# Editing a minibinder against a sigma factor-like DNA-binding protein

The starting design was a helical minibinder of 94 residues, which laid its first and fifth helices against a sigma factor-like helix-turn-helix DNA-binding protein from Actinomycetes. All structures and binding changes described here were computed, and none was confirmed by measurement.

Target: MALLVVLDRLSPAERVAFVLHDLFAVPFEEIAPLLERSPEATRQLASRARRRVKGAPAPHREPGRTREIVEAFLSATRGQDFRALITLLHPEVTLRADAAVMLTAAPVTVQGAEAVAKGAMAAMQRARFTGPALLDGAVGLVMAAQGRLRVALTFTVDDGLITAIDVVAEPERLGLLDVAVPG

Starting design: DSEEFDEKMKKLIIKNKEGVIEKLAEILMENLSFARSFMESHSKKYSKLMEKVKTKEEMKKVLDKILDEDPDLFLELFYASETPAILLYLRKNR

Binder helix 1 covered the target's hydrophobic V16, L20, F24, V26 and L34, and its K15 formed a salt bridge with target E30. Helix 5 ran from target V19 and F24 across L3, L7, F18 and L23 to V53 and K54. Helix 2 touched target F129.

Each candidate was made from the baseline, the best design up to that point. Edits always refer to binder positions.

## S37E/E82M

S37, in helix 2, had no steady target contact, while E82, in helix 5, lay against target V19 and formed a salt bridge with R15. The predicted binding call for S37E/E82M was no change, and the baseline stayed. E37 found no partner, and M82 kept only target V19. The salt bridge therefore seemed dispensable.

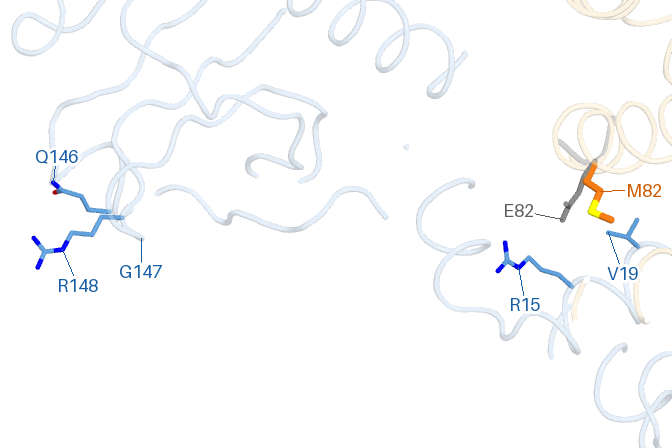
E82M near target R15 and V19, with the old side chain gray, the new one orange and target residues blue. Only one of the repeated predictions is pictured each time, with dashes for its possible hydrogen bonds; a bond that most other predictions lack is treated as absent in the text.

## E82I/I86L

This pair replaced the salt-bridging E82 along with I86, which rested on target L3 and L7. On the target, E82I/I86L was modelled as a probable improvement, and it became the baseline. In a shifted pose, I82 touched target V19, and L86 met L7 and F18. Better hydrophobic packing plausibly outweighed the lost charge pair, though neither edit can be credited alone.

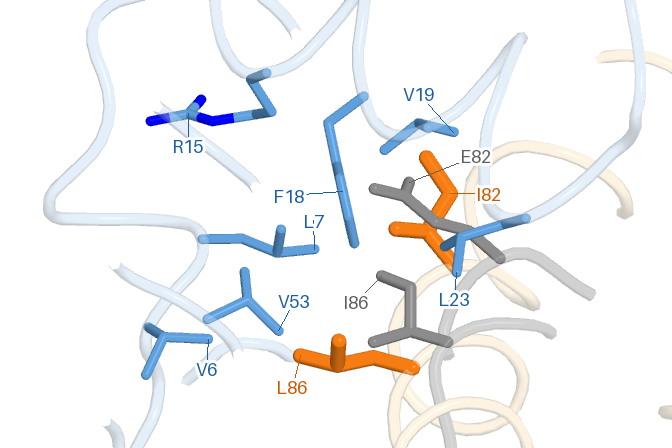
I86L and E82I among target L7, R15, F18 and V19.

## K23Q/S37N/D72S/Y89W

K23 lay against target F24 and A25, S37 grazed G131 and P132, and D72 had no steady partner. Y89 contacted target F18, L23 and K54 and hydrogen-bonded to D22. Considered together, these edits tended to improve predicted binding, and all were carried forward.

The pose shifted again. Q23 kept the same neighbours, N37 reached target R78, and S72 remained free. W89 gave up the hydrogen bond but kept the tyrosine's partners and added target R50 and V53. A broad indole suits a surface of hydrophobic groups and long lysine and arginine stems, making it a likely, though not isolated, contributor.

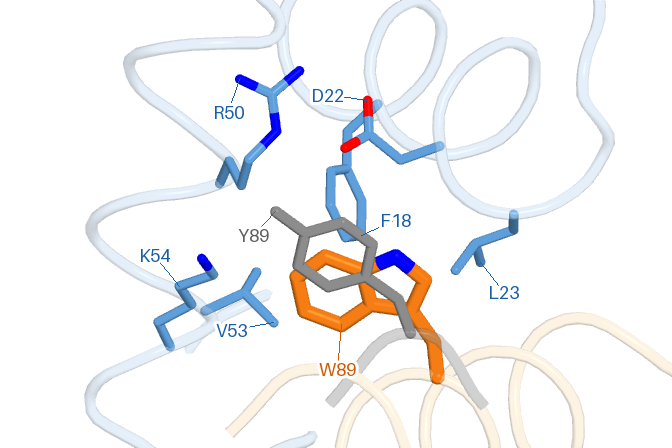
Y89W among target F18, D22, L23, R50, V53 and K54.

## N37F/I82E

N37 had been touching target R78, and I82 target V19. Following N37F/I82E, computed affinity decreased relative to the baseline, and the pair was dropped. With the pose shifted, F37 made no steady contact, while E82 kept target V19 and regained the salt bridge to R15. Restoring that bridge was apparently not enough to offset the other changes.

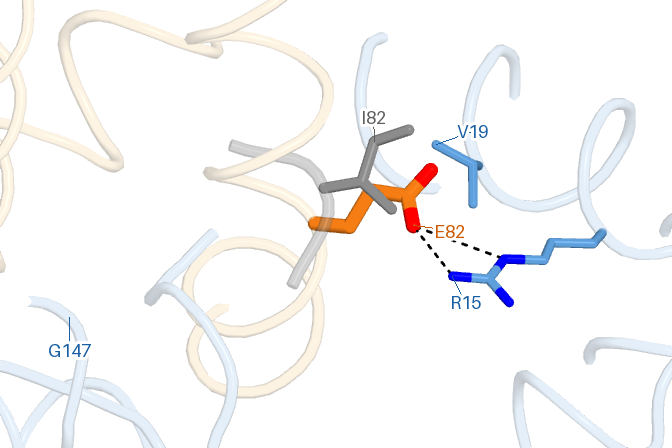
I82E beside target R15, V19 and G147.

## N16H/N37S/H42S/L90I

N16 sat against target V26 and E30, N37 against R78 and L90 against L3, while H42 brushed target R128. This candidate's modelled grip was looser than before, so it was set aside. H16 added target P27 and a hydrogen bond to E30, and I90 added target V53. However, neither serine held a contact, and binder L12 and T83 lost target L20 and L4, respectively. The scattered losses may have outweighed the local gains.

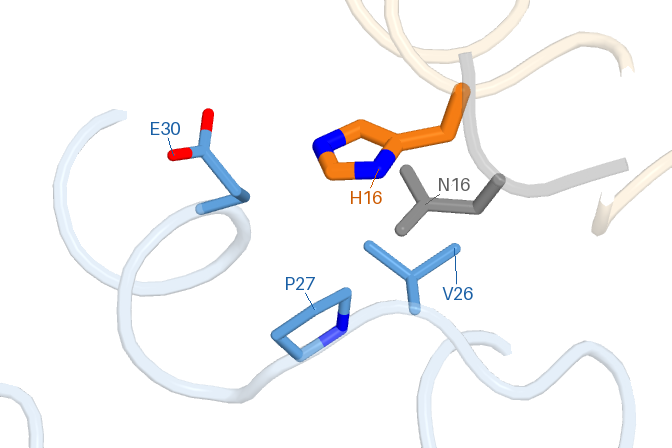
N16H beside target V26, P27 and E30.

## F34M/F38Y

Both helix 2 phenylalanines skimmed target R78 and R128, with F34 also near T130. With F34M/F38Y, the binder was expected to bind about as tightly, and the baseline stood. M34 settled against target R78, F129 and T130, and Y38 against F129. Closer contact without a benefit suggests that this patch contributed little.

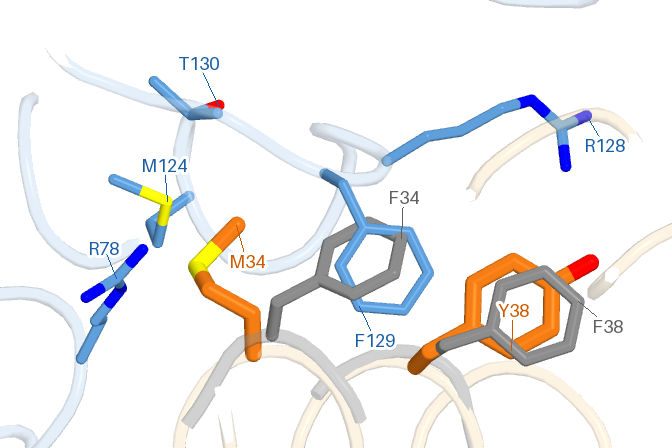
F34M and F38Y near target R78, F129 and T130, with the old binder laid onto the new pose.

## T83P/L87D

In helix 5, T83 touched target L4, and L87 touched target L3 and V181. The computed binding call for T83P/L87D was a gain, and both edits joined the baseline.

P83 stayed on target L4 and D87 on L3. The pose shifted, with binder N16 losing target E30 and L90 losing L3. These contacts do not explain the gain. Proline restricts the backbone and might have favoured the new seating of the helix, but it was not tested alone.

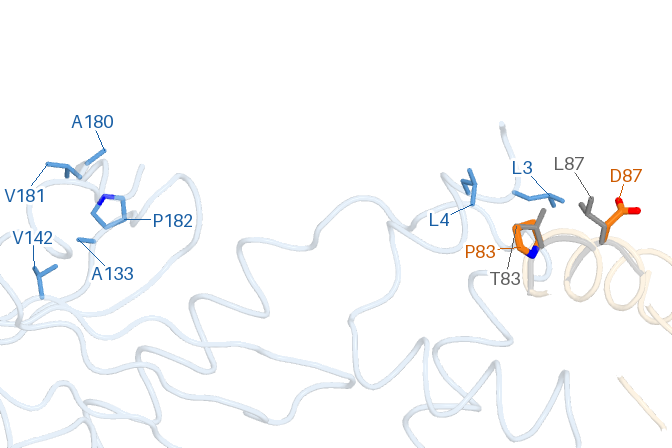
L87D and T83P near target L3, L4 and V181.

## N16F/L86Y

N16 touched target V26, and L86 was now nestled among target L3, L7, F18 and V53. The prediction for N16F/L86Y on the target was a large impairment, and it was discarded. F16 moved to target P27 and E30, while Y86 exchanged L3 and L7 for V6. Binder D87 and L90 also lost their contacts. A bulky, polar-tipped ring may have fitted the leucine's hydrophobic site poorly, although F16 could share the blame.

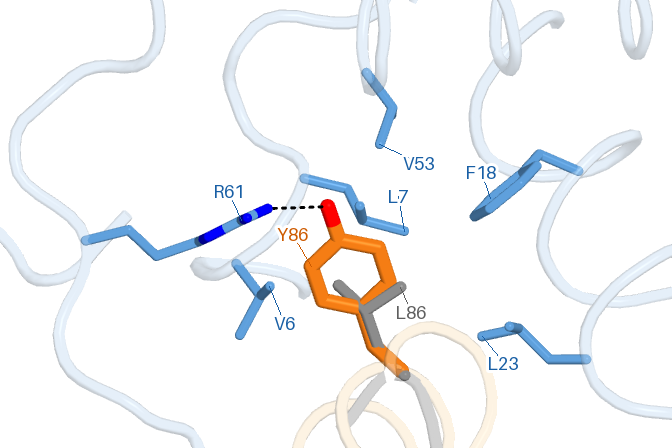
L86Y among target V6, L7, F18 and V53, with the old binder laid onto the new pose.

## V20I/L90K

Binder V20 lay just within reach of target F24 and V26, and L90 rested on target V53. This pair tended to worsen modelled binding and was not kept. I20 engaged target V26, but K90 had no steady partner, D87 left target L3, and some helix 1 contacts rearranged. Putting a charge in place of a hydrophobic contact probably loosened the end of helix 5.

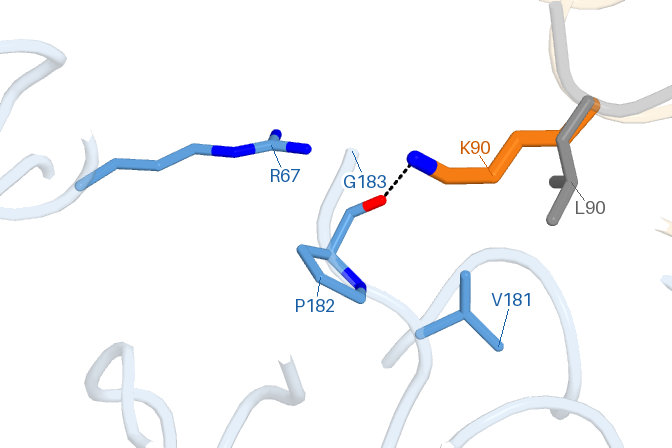
L90K with target R67, V181, P182 and G183, the old binder laid onto the new pose.

## K15R/I82M

K15 both lay along target E30 and paired with its charge, while I82 touched target V19. Predicted affinity fell after K15R/I82M, leaving the baseline in place. R15 of the binder kept the salt bridge without the packing, and M82 added target F24. Binder L12 lost target E30, and D87 lost L3. Since methionine had earlier looked no better than glutamate, position 82 may prefer a compact, branched side chain, though the arginine confounds the comparison.

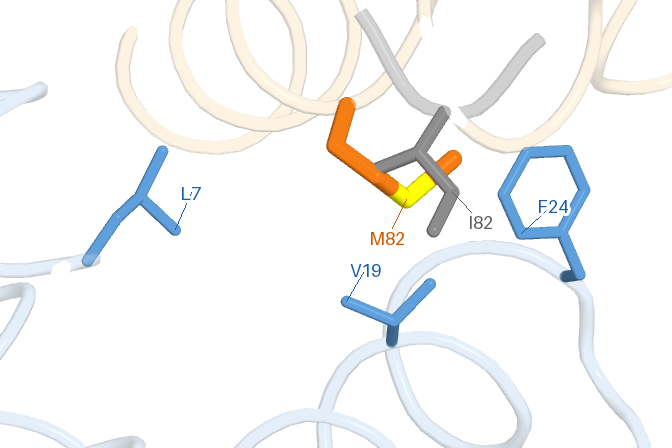
I82M near target L7, V19 and F24.

## L24F/D87E

Binder L24 contacted target F24, and D87 contacted target L3. The L24F/D87E candidate's predicted grip was neither appreciably tighter nor looser, so it was not adopted. Both new side chains kept the same partners, suggesting that these positions had room for somewhat larger residues of similar chemistry.

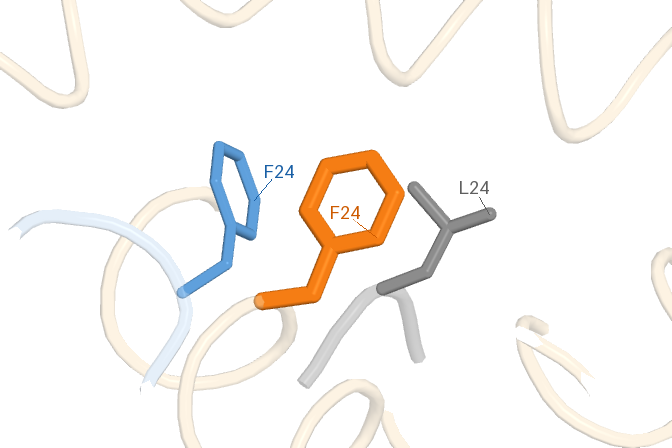
The binder's L24F beside the target's F24.

## A85G/L90A

A85 was tucked against target L23 and F24, and L90 against V53. With A85G/L90A, the binder was expected to bind less tightly, and the edits were dropped. G85 only grazed target L23, and A90 held no contact. Trimming both side chains probably cost hydrophobic packing, and glycine may also have destabilised the helix.

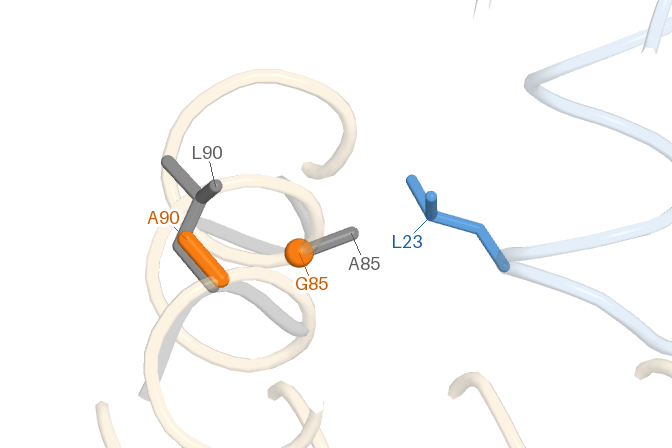
A85G and L90A with target L23, the old binder laid onto the new pose.

## F5M/W89N

F5 covered target V16 and L34, while W89 spanned target F18, D22, L23, R50, V53 and K54. The modelled binding call for F5M/W89N was a loss, and the baseline held. M5 retained only target L34, and N89 only L23. Removing either aromatic ring could account for the result, though more contact was lost at position 89.

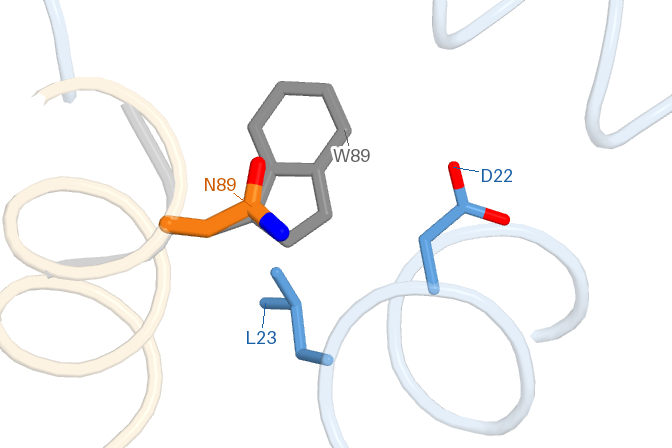
W89N near target D22 and L23, with the old binder laid onto the new pose.

## A85L/N93H

A85 faced target L23 and F24, and N93 scarcely reached target K54. On the target, A85L/N93H came out as a severe predicted impairment and was rejected. Both new residues kept the old neighbours, but binder L12, I27 and D87 lost target L20, F24 and L3, respectively. A new salt bridge from binder K8 to target E36 did not compensate. Leucine probably acted as a wedge, which, together with the glycine result, suggests an alanine-sized space.

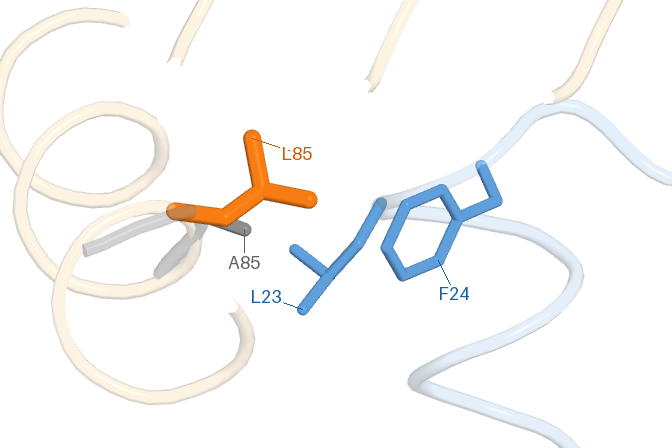
A85L against target L23 and F24, with the old binder laid onto the new pose.

## Q23K/I82Q/W89Y/L90I

Q23 touched target F24 and A25, I82 touched V19 and L90 touched V53, while W89 filled its site between target F18 and K54. Computed affinity decreased sharply with these edits, and none was kept. The pose shifted, leaving Y89 without steady contact and I90 barely at target R15. K23 and Q82 both met target F24, but binder L24 lost it. Tyrosine had occupied its site in earlier designs, so the displacement probably reflected the combination.

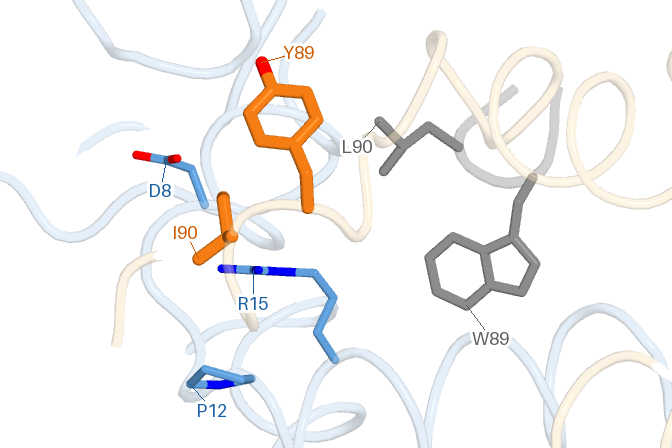
W89Y and L90I with target D8, P12 and R15, the old binder laid onto the new pose.

## V20F/Q23K/I82Q/W89Y

The same edits at Q23, I82 and W89 came with one at V20, which lightly touched target F24 and V26. This candidate's predicted grip was far looser than the baseline's, and it was discarded. It could not be placed reliably on the target, so there were no contacts to interpret.

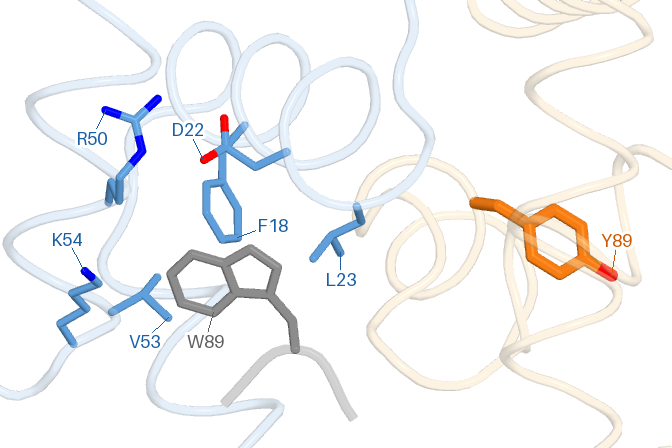
W89Y with target F18, L23, R50 and V53, the variant laid onto the earlier design's pose.

## L12K/Q23I/F78M/W89M

L12 lay on target L20, V26 and E30, Q23 on F24 and A25, and F78 on L20 and F24. W89 occupied its site around target L23 and V53. Taken together, the edits greatly worsened modelled binding and were not retained. The binder docked differently, with K12 at the backbone of target H21, I23 on L3 and L7, M78 on F24, and M89 on R15, V16 and V19. Charging one hydrophobic anchor while removing two rings likely undid the original fit.

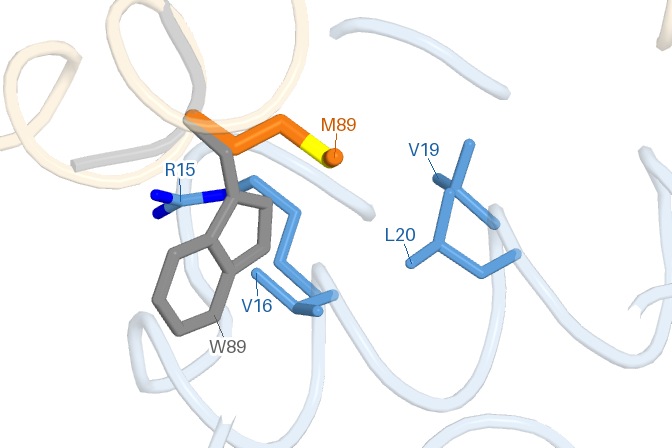
W89M near target R15, V16, V19 and L20, with the old binder laid onto the new pose.

## P83V/W89V

P83 rested on target L4, and W89 reached from target F18 and L23 across to R50, V53 and K54. With P83V/W89V, the binder was expected to bind much less tightly, and the baseline was unchanged. V83 still touched target L4, but V89 reached only L23, and binder A85 lost target F24. Valine was probably too short to replace the indole, though losing the proline may also have mattered.

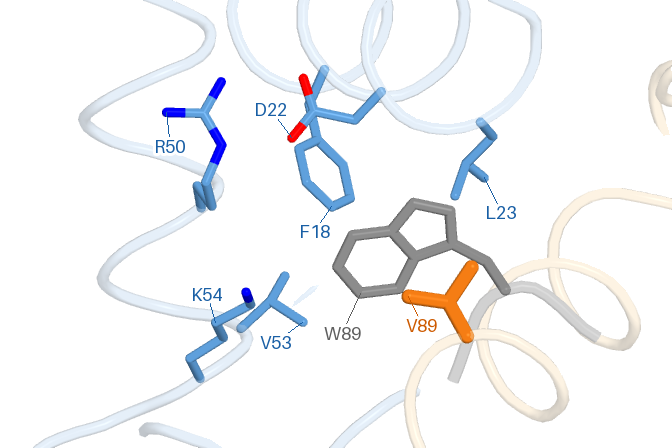
W89V among target F18, D22, L23, R50, V53 and K54.

## The final design and what the target wants

The best design was the baseline established by T83P/L87D. It carried K23Q/S37N/D72S/E82I/T83P/I86L/L87D/Y89W and was predicted to bind far better than the start, with a confidently modelled interface.

Final design: DSEEFDEKMKKLIIKNKEGVIEQLAEILMENLSFARNFMESHSKKYSKLMEKVKTKEEMKKVLDKILDEDPSLFLELFYASIPPALDLWLRKNR

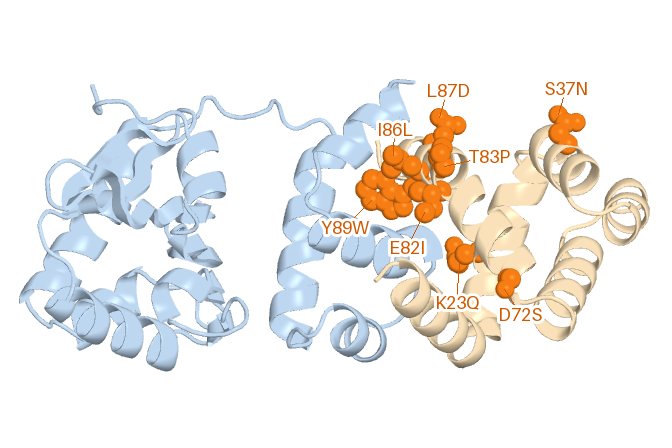
The final complex, with the target pale blue, the binder pale orange and side chains that differ from the start as orange spheres.

The predictions favoured a mostly hydrophobic interface carried by helices 1 and 5, although grouped edits make each positional preference an inference. On helix 1, F5, M9, L12, L24 and I27 covered the target's nonpolar surface from V16 to L34, with K15 pairing with target E30. On helix 5, they favoured aromatic F78, branched I82 on target V19, small A85 against L23 and F24, and aliphatic L86 among L3, L7, F18 and V53. They also favoured the P83/D87 pair, leucine at 90 and, most consistently, the broad ring of W89.

The changes to avoid, as predicted, were shrinking W89, making position 85 larger or smaller, placing tyrosine at 86, and introducing polar or charged residues at 12, 82 or 90. Neither extra helix 2 contact nor a salt bridge to target R15 brought a predicted benefit.